# A nanobody against a Knr4/Smi1-like protein

A tryptophan on one of the target's helices, with an isoleucine beside it, forms a hydrophobic ledge in a surface rich in acidic and amide side chains. The target is a Knr4/Smi1-like domain-containing protein from Bacilli, and the binder is a 121-residue nanobody, numbered sequentially rather than by an antibody scheme. Every structure here, and every gain, loss or tie, is computed rather than measured.

Target sequence: MWKENLNRVKKIEESYGDKINRGATNDEIAKFTKKIKKDLNIEFPKGYIEILKEINGLDFNGFVLYGVDEELMENRENIEQRVYGAIEYNEIWYDVEENKAYIFLGESNVSWYVYEKKTKLYWELDNPSGSEMYSFKKFSELFDKMLNDSLL

Starting nanobody: QVQLVESGGGLVQAGGSLRLSCAASGFTISEYITYWYRQAPGKEREWVAAIYPYSDATRYADSVKGRFTISRDNAKNTVYLQMNSLKPEDTAVYYCNVRPFRISEGREEYWGQGTQVTVSA

The predicted pose of the binder on its target:
């Protein structure tokens, strides 16, 4: 499901002469996982990491999937789109203590896309109220909804 | 009393520059995500740029990347949008919008009144 929607996003980007990012490599993921544990004492959920191996971040129609921070990437000169780094943005989010209940995985003008540490659920939260709008057990389901909304 | 006041709009020729200001009172703007939106006549409002609280992290719509720069002066409690290489397609009412950077419910967003930008050919 999400792969079909991602392919639609890819075709639209190609029609403008752009390309979506490559997946993160295992070495990049290893550096990323180690650094966020060191800096923020969190572990990214496995479902998010698996998606990053297919696409390292996305910025499409104002919908953003955070990815492996650019300074941790190999051959960053070959990055198709700017990557909004998940470590960088979670550092910013974590300036507010309440936000530490979540790991932030992406955002749009209308939503925040997060993983809740206590429940191990993924959420689409309302931007700006923080109201819990939709929950998902799998990141792929949240990502599919994000992609579907980005295509409307 | 919370207020956002945009200023700096006007008429400019294509290729010109303008700097918009969004001055906040009644709250500390650097604690919020600040957005610029614009709305052209007969069109839906579209997001233009964002600046994140406590940092210089920014995001831009593809249509303005490399031409527009969002910034913040914490001492003046003001967010700016520097608009360079303006095109007629940039003609719109520009709105400043602040949103909480906090998960807690009950926080409100605030909008300014808008400032008109007109870019002549």
């Amino acid at each position: 499901m999400w792969k079909e929607n991602l392919n639609r996003v890819k075709k639209i980007e190609e029609s403008y002469g752009d390309k979506i990012n490559r997946g993160a490599t295992n070495d990049e993921i290893a550096k990323f996982t180690k650094k966020i544990k060191k800096d923020l004492n969190i572990e990214f959920p496995k479902g998010y990491i698996e998606i990053l191996k297919e696409i390292n971040g996305l910025d499409f129609n104002g919908f953003v999937l955070y990815g492996v921070d650019e300074e941790l990437m190999e051959n960053r000169e070959n990055i198709e789109q700017r990557v909004y780094g998940a470590i960088e943005y979670n550092e910013i989010w974590y300036d507010v203590e309440e936000n530490k209940a979540y790991i932030f995985l992406g955002e749009s003008n209308v939503s925040w896309y997060v993983y809740e540490k206590k429940t191990k659920l993924y959420w689409e939260l309302d931007n700006p109220s923080g109201s819990e709008m939709y929950s998902f057990k799998k990141f792929s389901e949240l990502f599919d909804k994000m992609l579907n909304d980005s295509l409307l | 009393q919370v207020q956002l006041v945009e200023s700096g709009g006007g008429l400019v020729q294509a290729g010109g520059s303008l700097r918009l200001s969004c001055a906040a009172s009644g709250f500390t703007i650097s604690e919020y995500i600040t957005y610029w939106y614009r709305q052209a006549p007969g069109k839906e409002r579209e997001w233009v740029a964002a600046i994140y609280p406590y940092s210089d992290a920014t995001r831009y719509a593809d249509s303005v990347k490399g031409r527009f720069t969002i910034s913040r002066d914490n001492a003046k409690n003001t967010v700016y949008l520097q608009m360079n290489s303006l095109k007629p397609e940039d003609t719109a009412v520009y709105y400043c919008n602040v949103r909480p950077f906090r998960i807690s419910e009950g926080r409100e967003e605030y909008w300014g009144q808008g400032t008109q930008v007109t870019v002549s050919a």

The ledge is target I92 and W93, approached by both CDR2 and CDR3. Each candidate is compared with the baseline, the best design so far.

## The helical ledge and its rim

The first candidate carries F101Y + E109V in CDR3, and its predicted affinity falls far below the baseline. Binder F101 lies against the ledge while its backbone hydrogen-bonds to target N99, whereas binder E109 only grazes target P128. The variant cannot be placed reliably. An added hydroxyl may suit the hydrophobic ledge poorly, but the two edits are not separated.

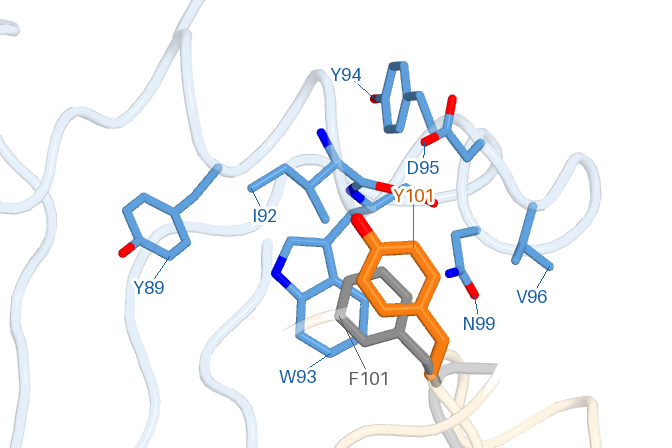
F101Y on the earlier pose near target I92, W93 and N99, with the old side chain gray, the new one orange and target residues blue. Here and below, any dashes link polar atoms that lie close in one sampled model; the text follows the consensus of the predictions, so the two can differ.

With Y54N in place, predicted binding is stronger. This CDR2 tyrosine rests against target D95, which the asparagine hardly reaches, and elsewhere binder R59 gains a hydrogen bond to the backbone of target G62. Perhaps removing a ring from beside a carboxylate lets the loop settle. Y54N enters the baseline.

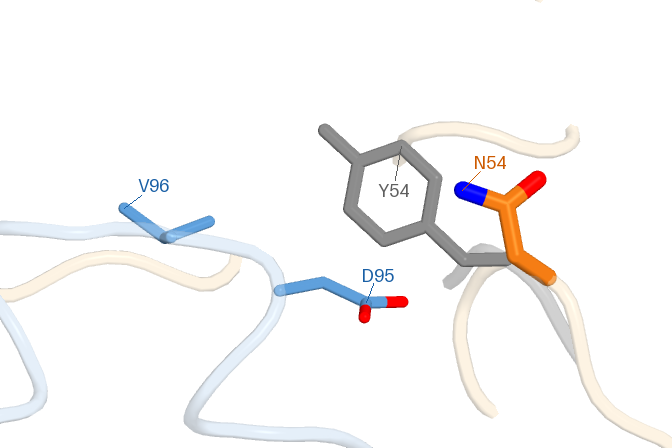
Y54N beside target D95 and V96.

The computed effect of R102K, in CDR3, is detrimental. Both side chains lean on target V96, and the lysine also makes a salt bridge with target E98 that arginine lacks in this baseline. The contacts do not explain the loss, and arginine stays.

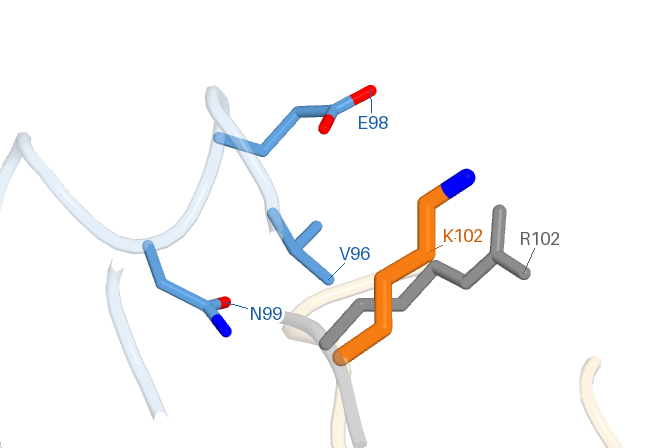
R102K near target V96, E98 and N99.

## The polar anchors of CDR1 and CDR2

Modelling estimates that Y35L greatly diminishes binding. Binder Y35, in CDR1, hydrogen-bonds to N127 in a target loop. Leucine is shorter and cannot make that bond, which plausibly explains why no dependable complex emerges.

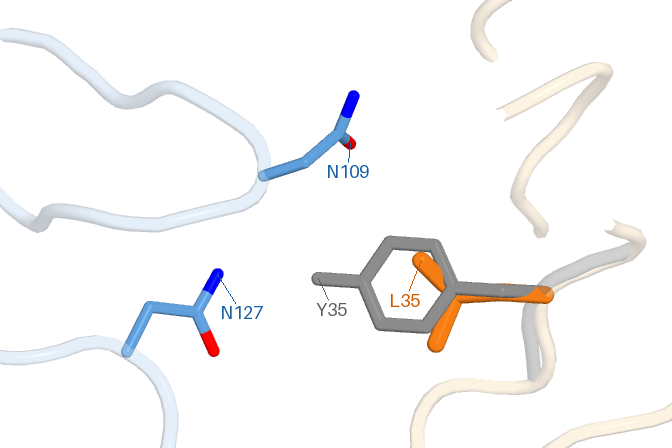
Y35L on the earlier pose, with target N109 and N127.

For Y52V + N54Y, the prediction is a steep decline, with no trustworthy placement. Binder Y52 in CDR2 lies against target Y89, I92 and E107 and hydrogen-bonds to E107; valine has neither the reach nor the hydroxyl. N54Y merely restores the starting residue near target D95, so I suspect Y52V does most of the damage, though it is not tested alone.

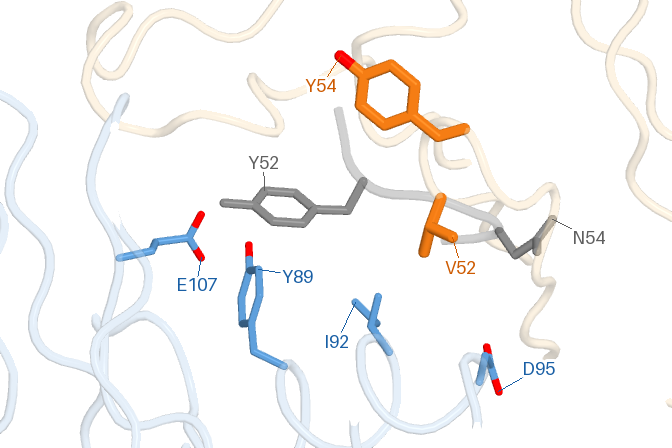
Y52V + N54Y with target Y89, I92, D95 and E107.

## The aromatic pocket and the CDR2 contact

With I103V in CDR3, binding is predicted to strengthen. The isoleucine sits among target N99, Y102, F104 and W112, its backbone hydrogen-bonded to N99. Valine keeps all this and also touches target E98 and L125. Being one carbon smaller, it probably seats more comfortably in this aromatic pocket. The baseline now carries Y54N + I103V.

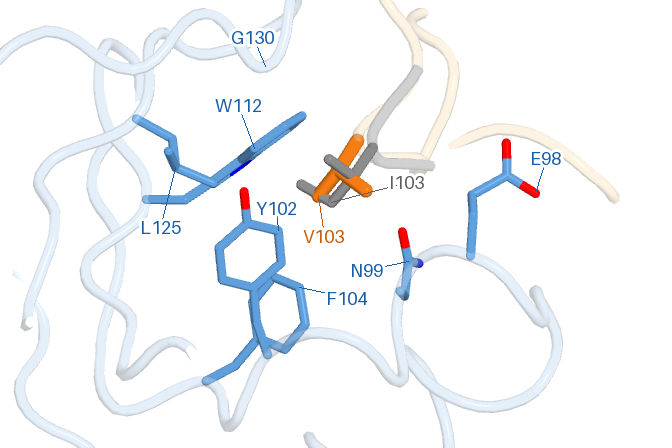
I103V among target E98, N99, Y102, F104, W112 and L125.

The predicted effect of Y52F is severely detrimental, and the binder has no convincing position on the target. Phenylalanine keeps the ring that meets target Y89 and I92, removing only the hydroxyl that bonds to target E107. That hydrogen bond therefore looks central, consistent with the result for the valine-containing candidate.

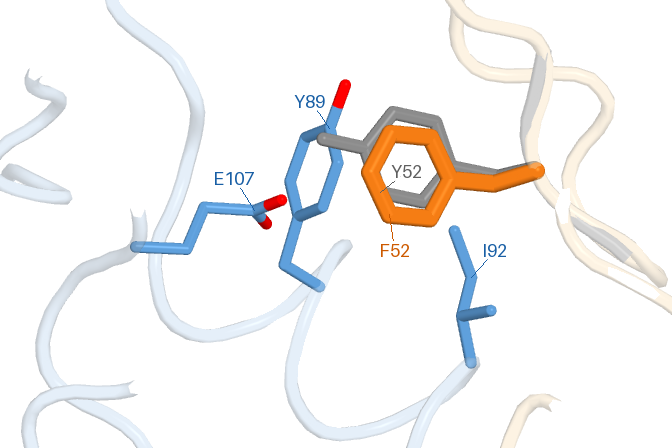
Y52F on the earlier pose, with target Y89, I92 and E107.

## CDR3 and the loop beside it

R102K, tried on this newer baseline, is estimated to leave binding essentially unchanged. Here both arginine and lysine touch target V96 and form a salt bridge with target E98. Lysine can evidently supply the charge, but it offers no advantage in either background, so arginine remains.

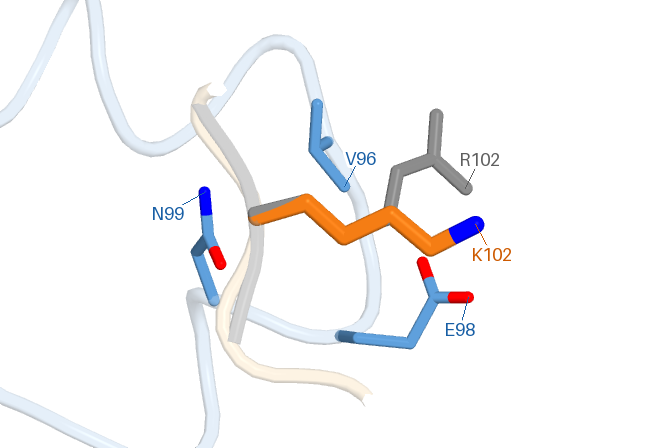
R102K in the newer background, near target V96, E98 and N99.

P53W + P100G brings a large predicted decline and no reliable complex. Binder P53 in CDR2 rests on target I92, while P100 in CDR3 just brushes target W112. Tryptophan could crowd the ledge and glycine could loosen CDR3, but their effects cannot be told apart.

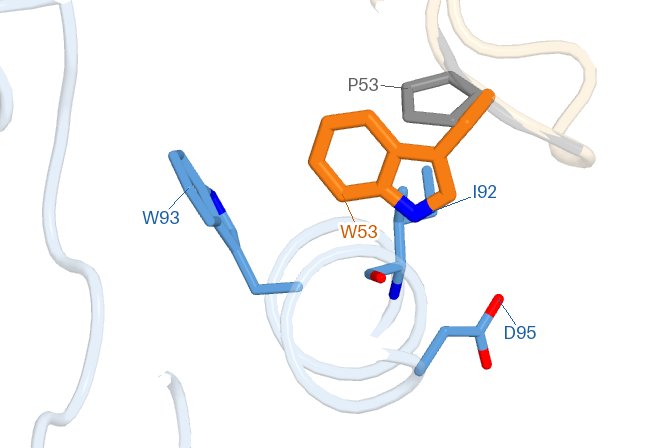
P53W on the earlier pose, near target I92, W93 and D95.

With T58P + R99M in place, modelled binding is much weaker and the placement uncertain. Binder T58 in CDR2 skims target R82, Y84 and Y89. Binder R99 in CDR3 lies against target P128 and hydrogen-bonds to target N127 and the backbone of N109. Methionine cannot donate those bonds, and proline may distort CDR2, so either could be responsible.

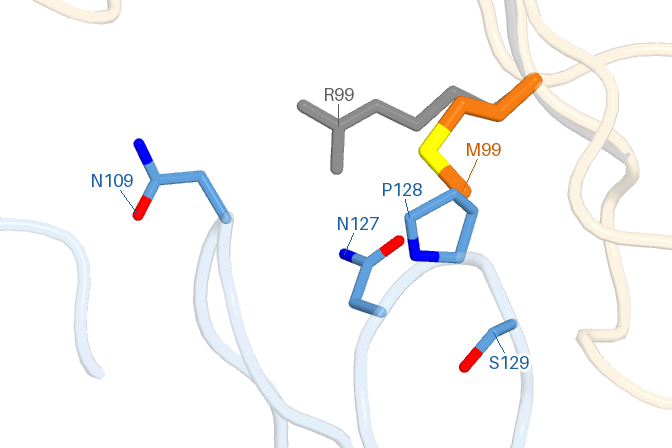
R99M on the earlier pose, with target N109, N127 and P128.

The computed effect of R99Y alone is strongly detrimental. Tyrosine still meets target P128, but the hydrogen bonds to N109 and N127 disappear. A new contact between binder R59 and target E107 does not compensate. The loop appears to need arginine's hydrogen-bond donors as well as its bulk.

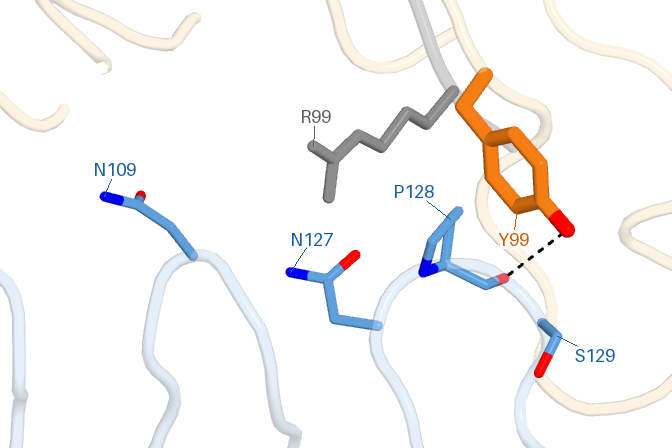
R99Y beside target N109, N127, P128 and S129.

R99W + S104N, both in CDR3, is estimated to diminish binding sharply. The nanobody adopts a different pose, with W99 against target K100, A101 and K118 and hydrogen-bonded to the backbone of E98. Binder S104 had bonded to target E98, whereas N104 has no consistent partner. Loss of the arginine is the likelier cause, given R99Y, although this pair does not isolate it.

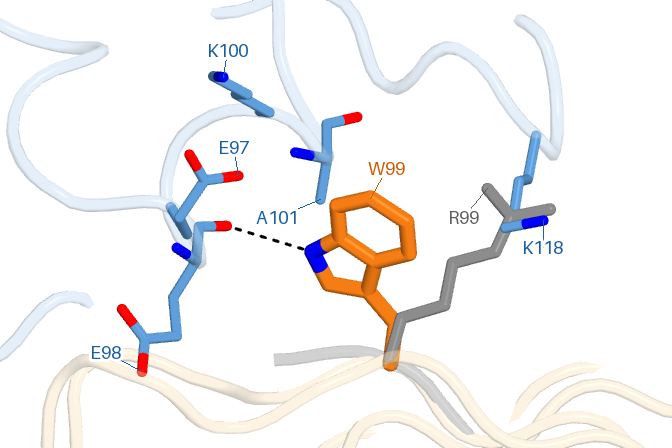
R99W with the earlier binder overlaid, near target E98, K100, A101 and K118.

## The end of CDR2 and the charged contacts

For T58N + S104N, the prediction is an improvement. Where threonine only skimmed the surface, binder N58 makes hydrogen bonds involving the backbone with target R82 and Y89, plus a further bond to R82. Binder N104 gives up serine's bond to target E98 and lightly touches target S129 and G130. The new polar links at 58 are an attractive explanation, but neither edit is tested singly. Both join Y54N + I103V in the baseline.

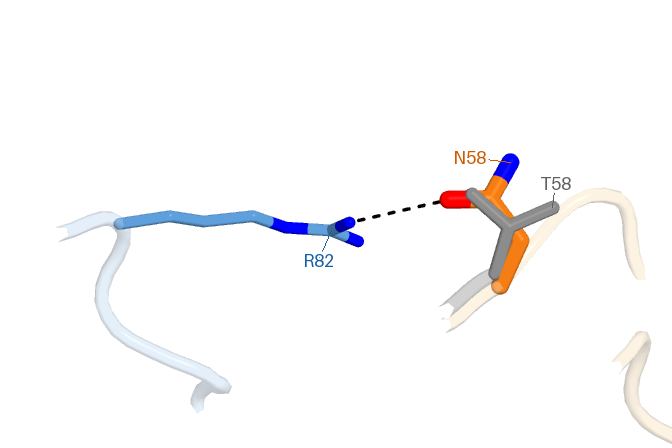
T58N beside target R82.

With R102Y in place, predicted binding is far weaker. Tyrosine lies against target V96 and E98 but cannot form arginine's salt bridge to E98, and added packing between binder R59 and target E107 does not rescue it. Since lysine fares less badly, positive charge seems to matter at this acidic edge.

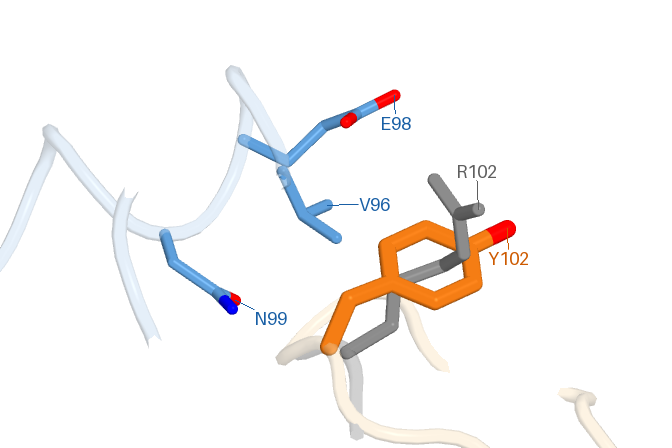
R102Y near target V96, E98 and N99.

The modelled effect of R99F is heavily detrimental, leaving no credible complex. Phenylalanine might cover target P128 but has no donors for N109 or N127. This fits the other replacements at binder 99, none of which reproduces arginine's bonds to that pair.

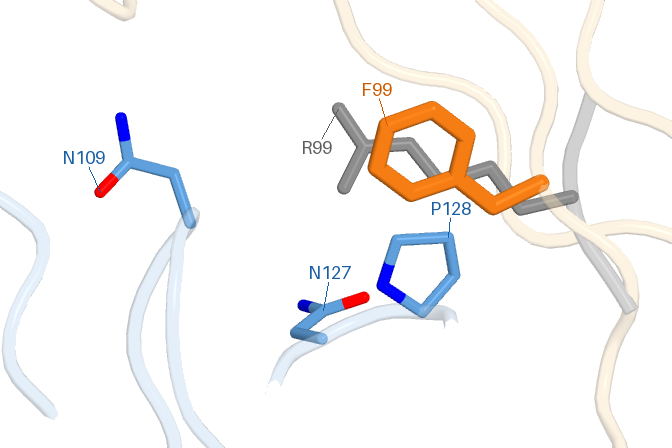
R99F with target N109, N127 and P128.

R59P, in CDR2, is estimated to reduce binding greatly. Binder R59 stretches across target V64 and Y84, hydrogen-bonds to the backbone of G62 and forms a salt bridge with E107. Proline loses all of these, and the pose shifts, leaving it against target M133 and Y134. Both the missing side chain and the constrained backbone may contribute.

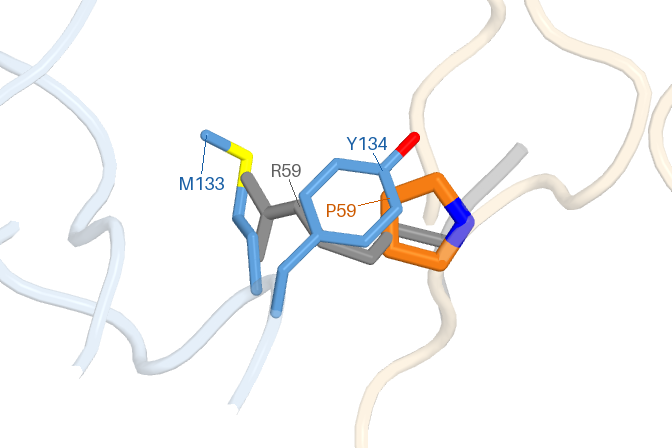
R59P with the earlier binder overlaid, near target M133 and Y134.

## What the target asks of a binder

The best design carries Y54N + T58N + I103V + S104N. It is predicted to bind far better than the starting nanobody, with a confidently modelled interface.

Final nanobody: QVQLVESGGGLVQAGGSLRLSCAASGFTISEYITYWYRQAPGKEREWVAAIYPNSDANRYADSVKGRFTISRDNAKNTVYLQMNSLKPEDTAVYYCNVRPFRVNEGREEYWGQGTQVTVSA

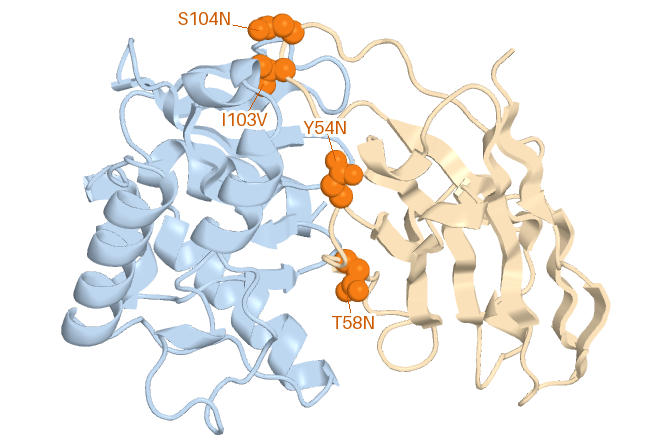
The final complex, with the target pale blue, the binder pale orange and the side chains that differ from the start as orange spheres.

The predictions favor keeping the binder's polar anchors: Y35 for target N127, Y52 with its hydroxyl for target E107, and R99 for target N109 and N127. They also favor R59 reaching toward target G62 and E107, and a positive side chain at binder 102, preferably arginine, facing target E98.

Between these anchors, the favored design keeps F101 on the I92 and W93 ledge and places a compact valine at 103 against target Y102 and W112. At the rim, asparagine is preferred to tyrosine at binder 54, while asparagines at 58 and 104 are supported only as a pair.

The main thing to avoid is trading an anchor's charge or hydrogen bonds for hydrophobic surface, even by removing a single hydroxyl. Candidates that add or remove a proline in CDR2 or CDR3 also fare badly in the predictions, though only R59P is tested alone.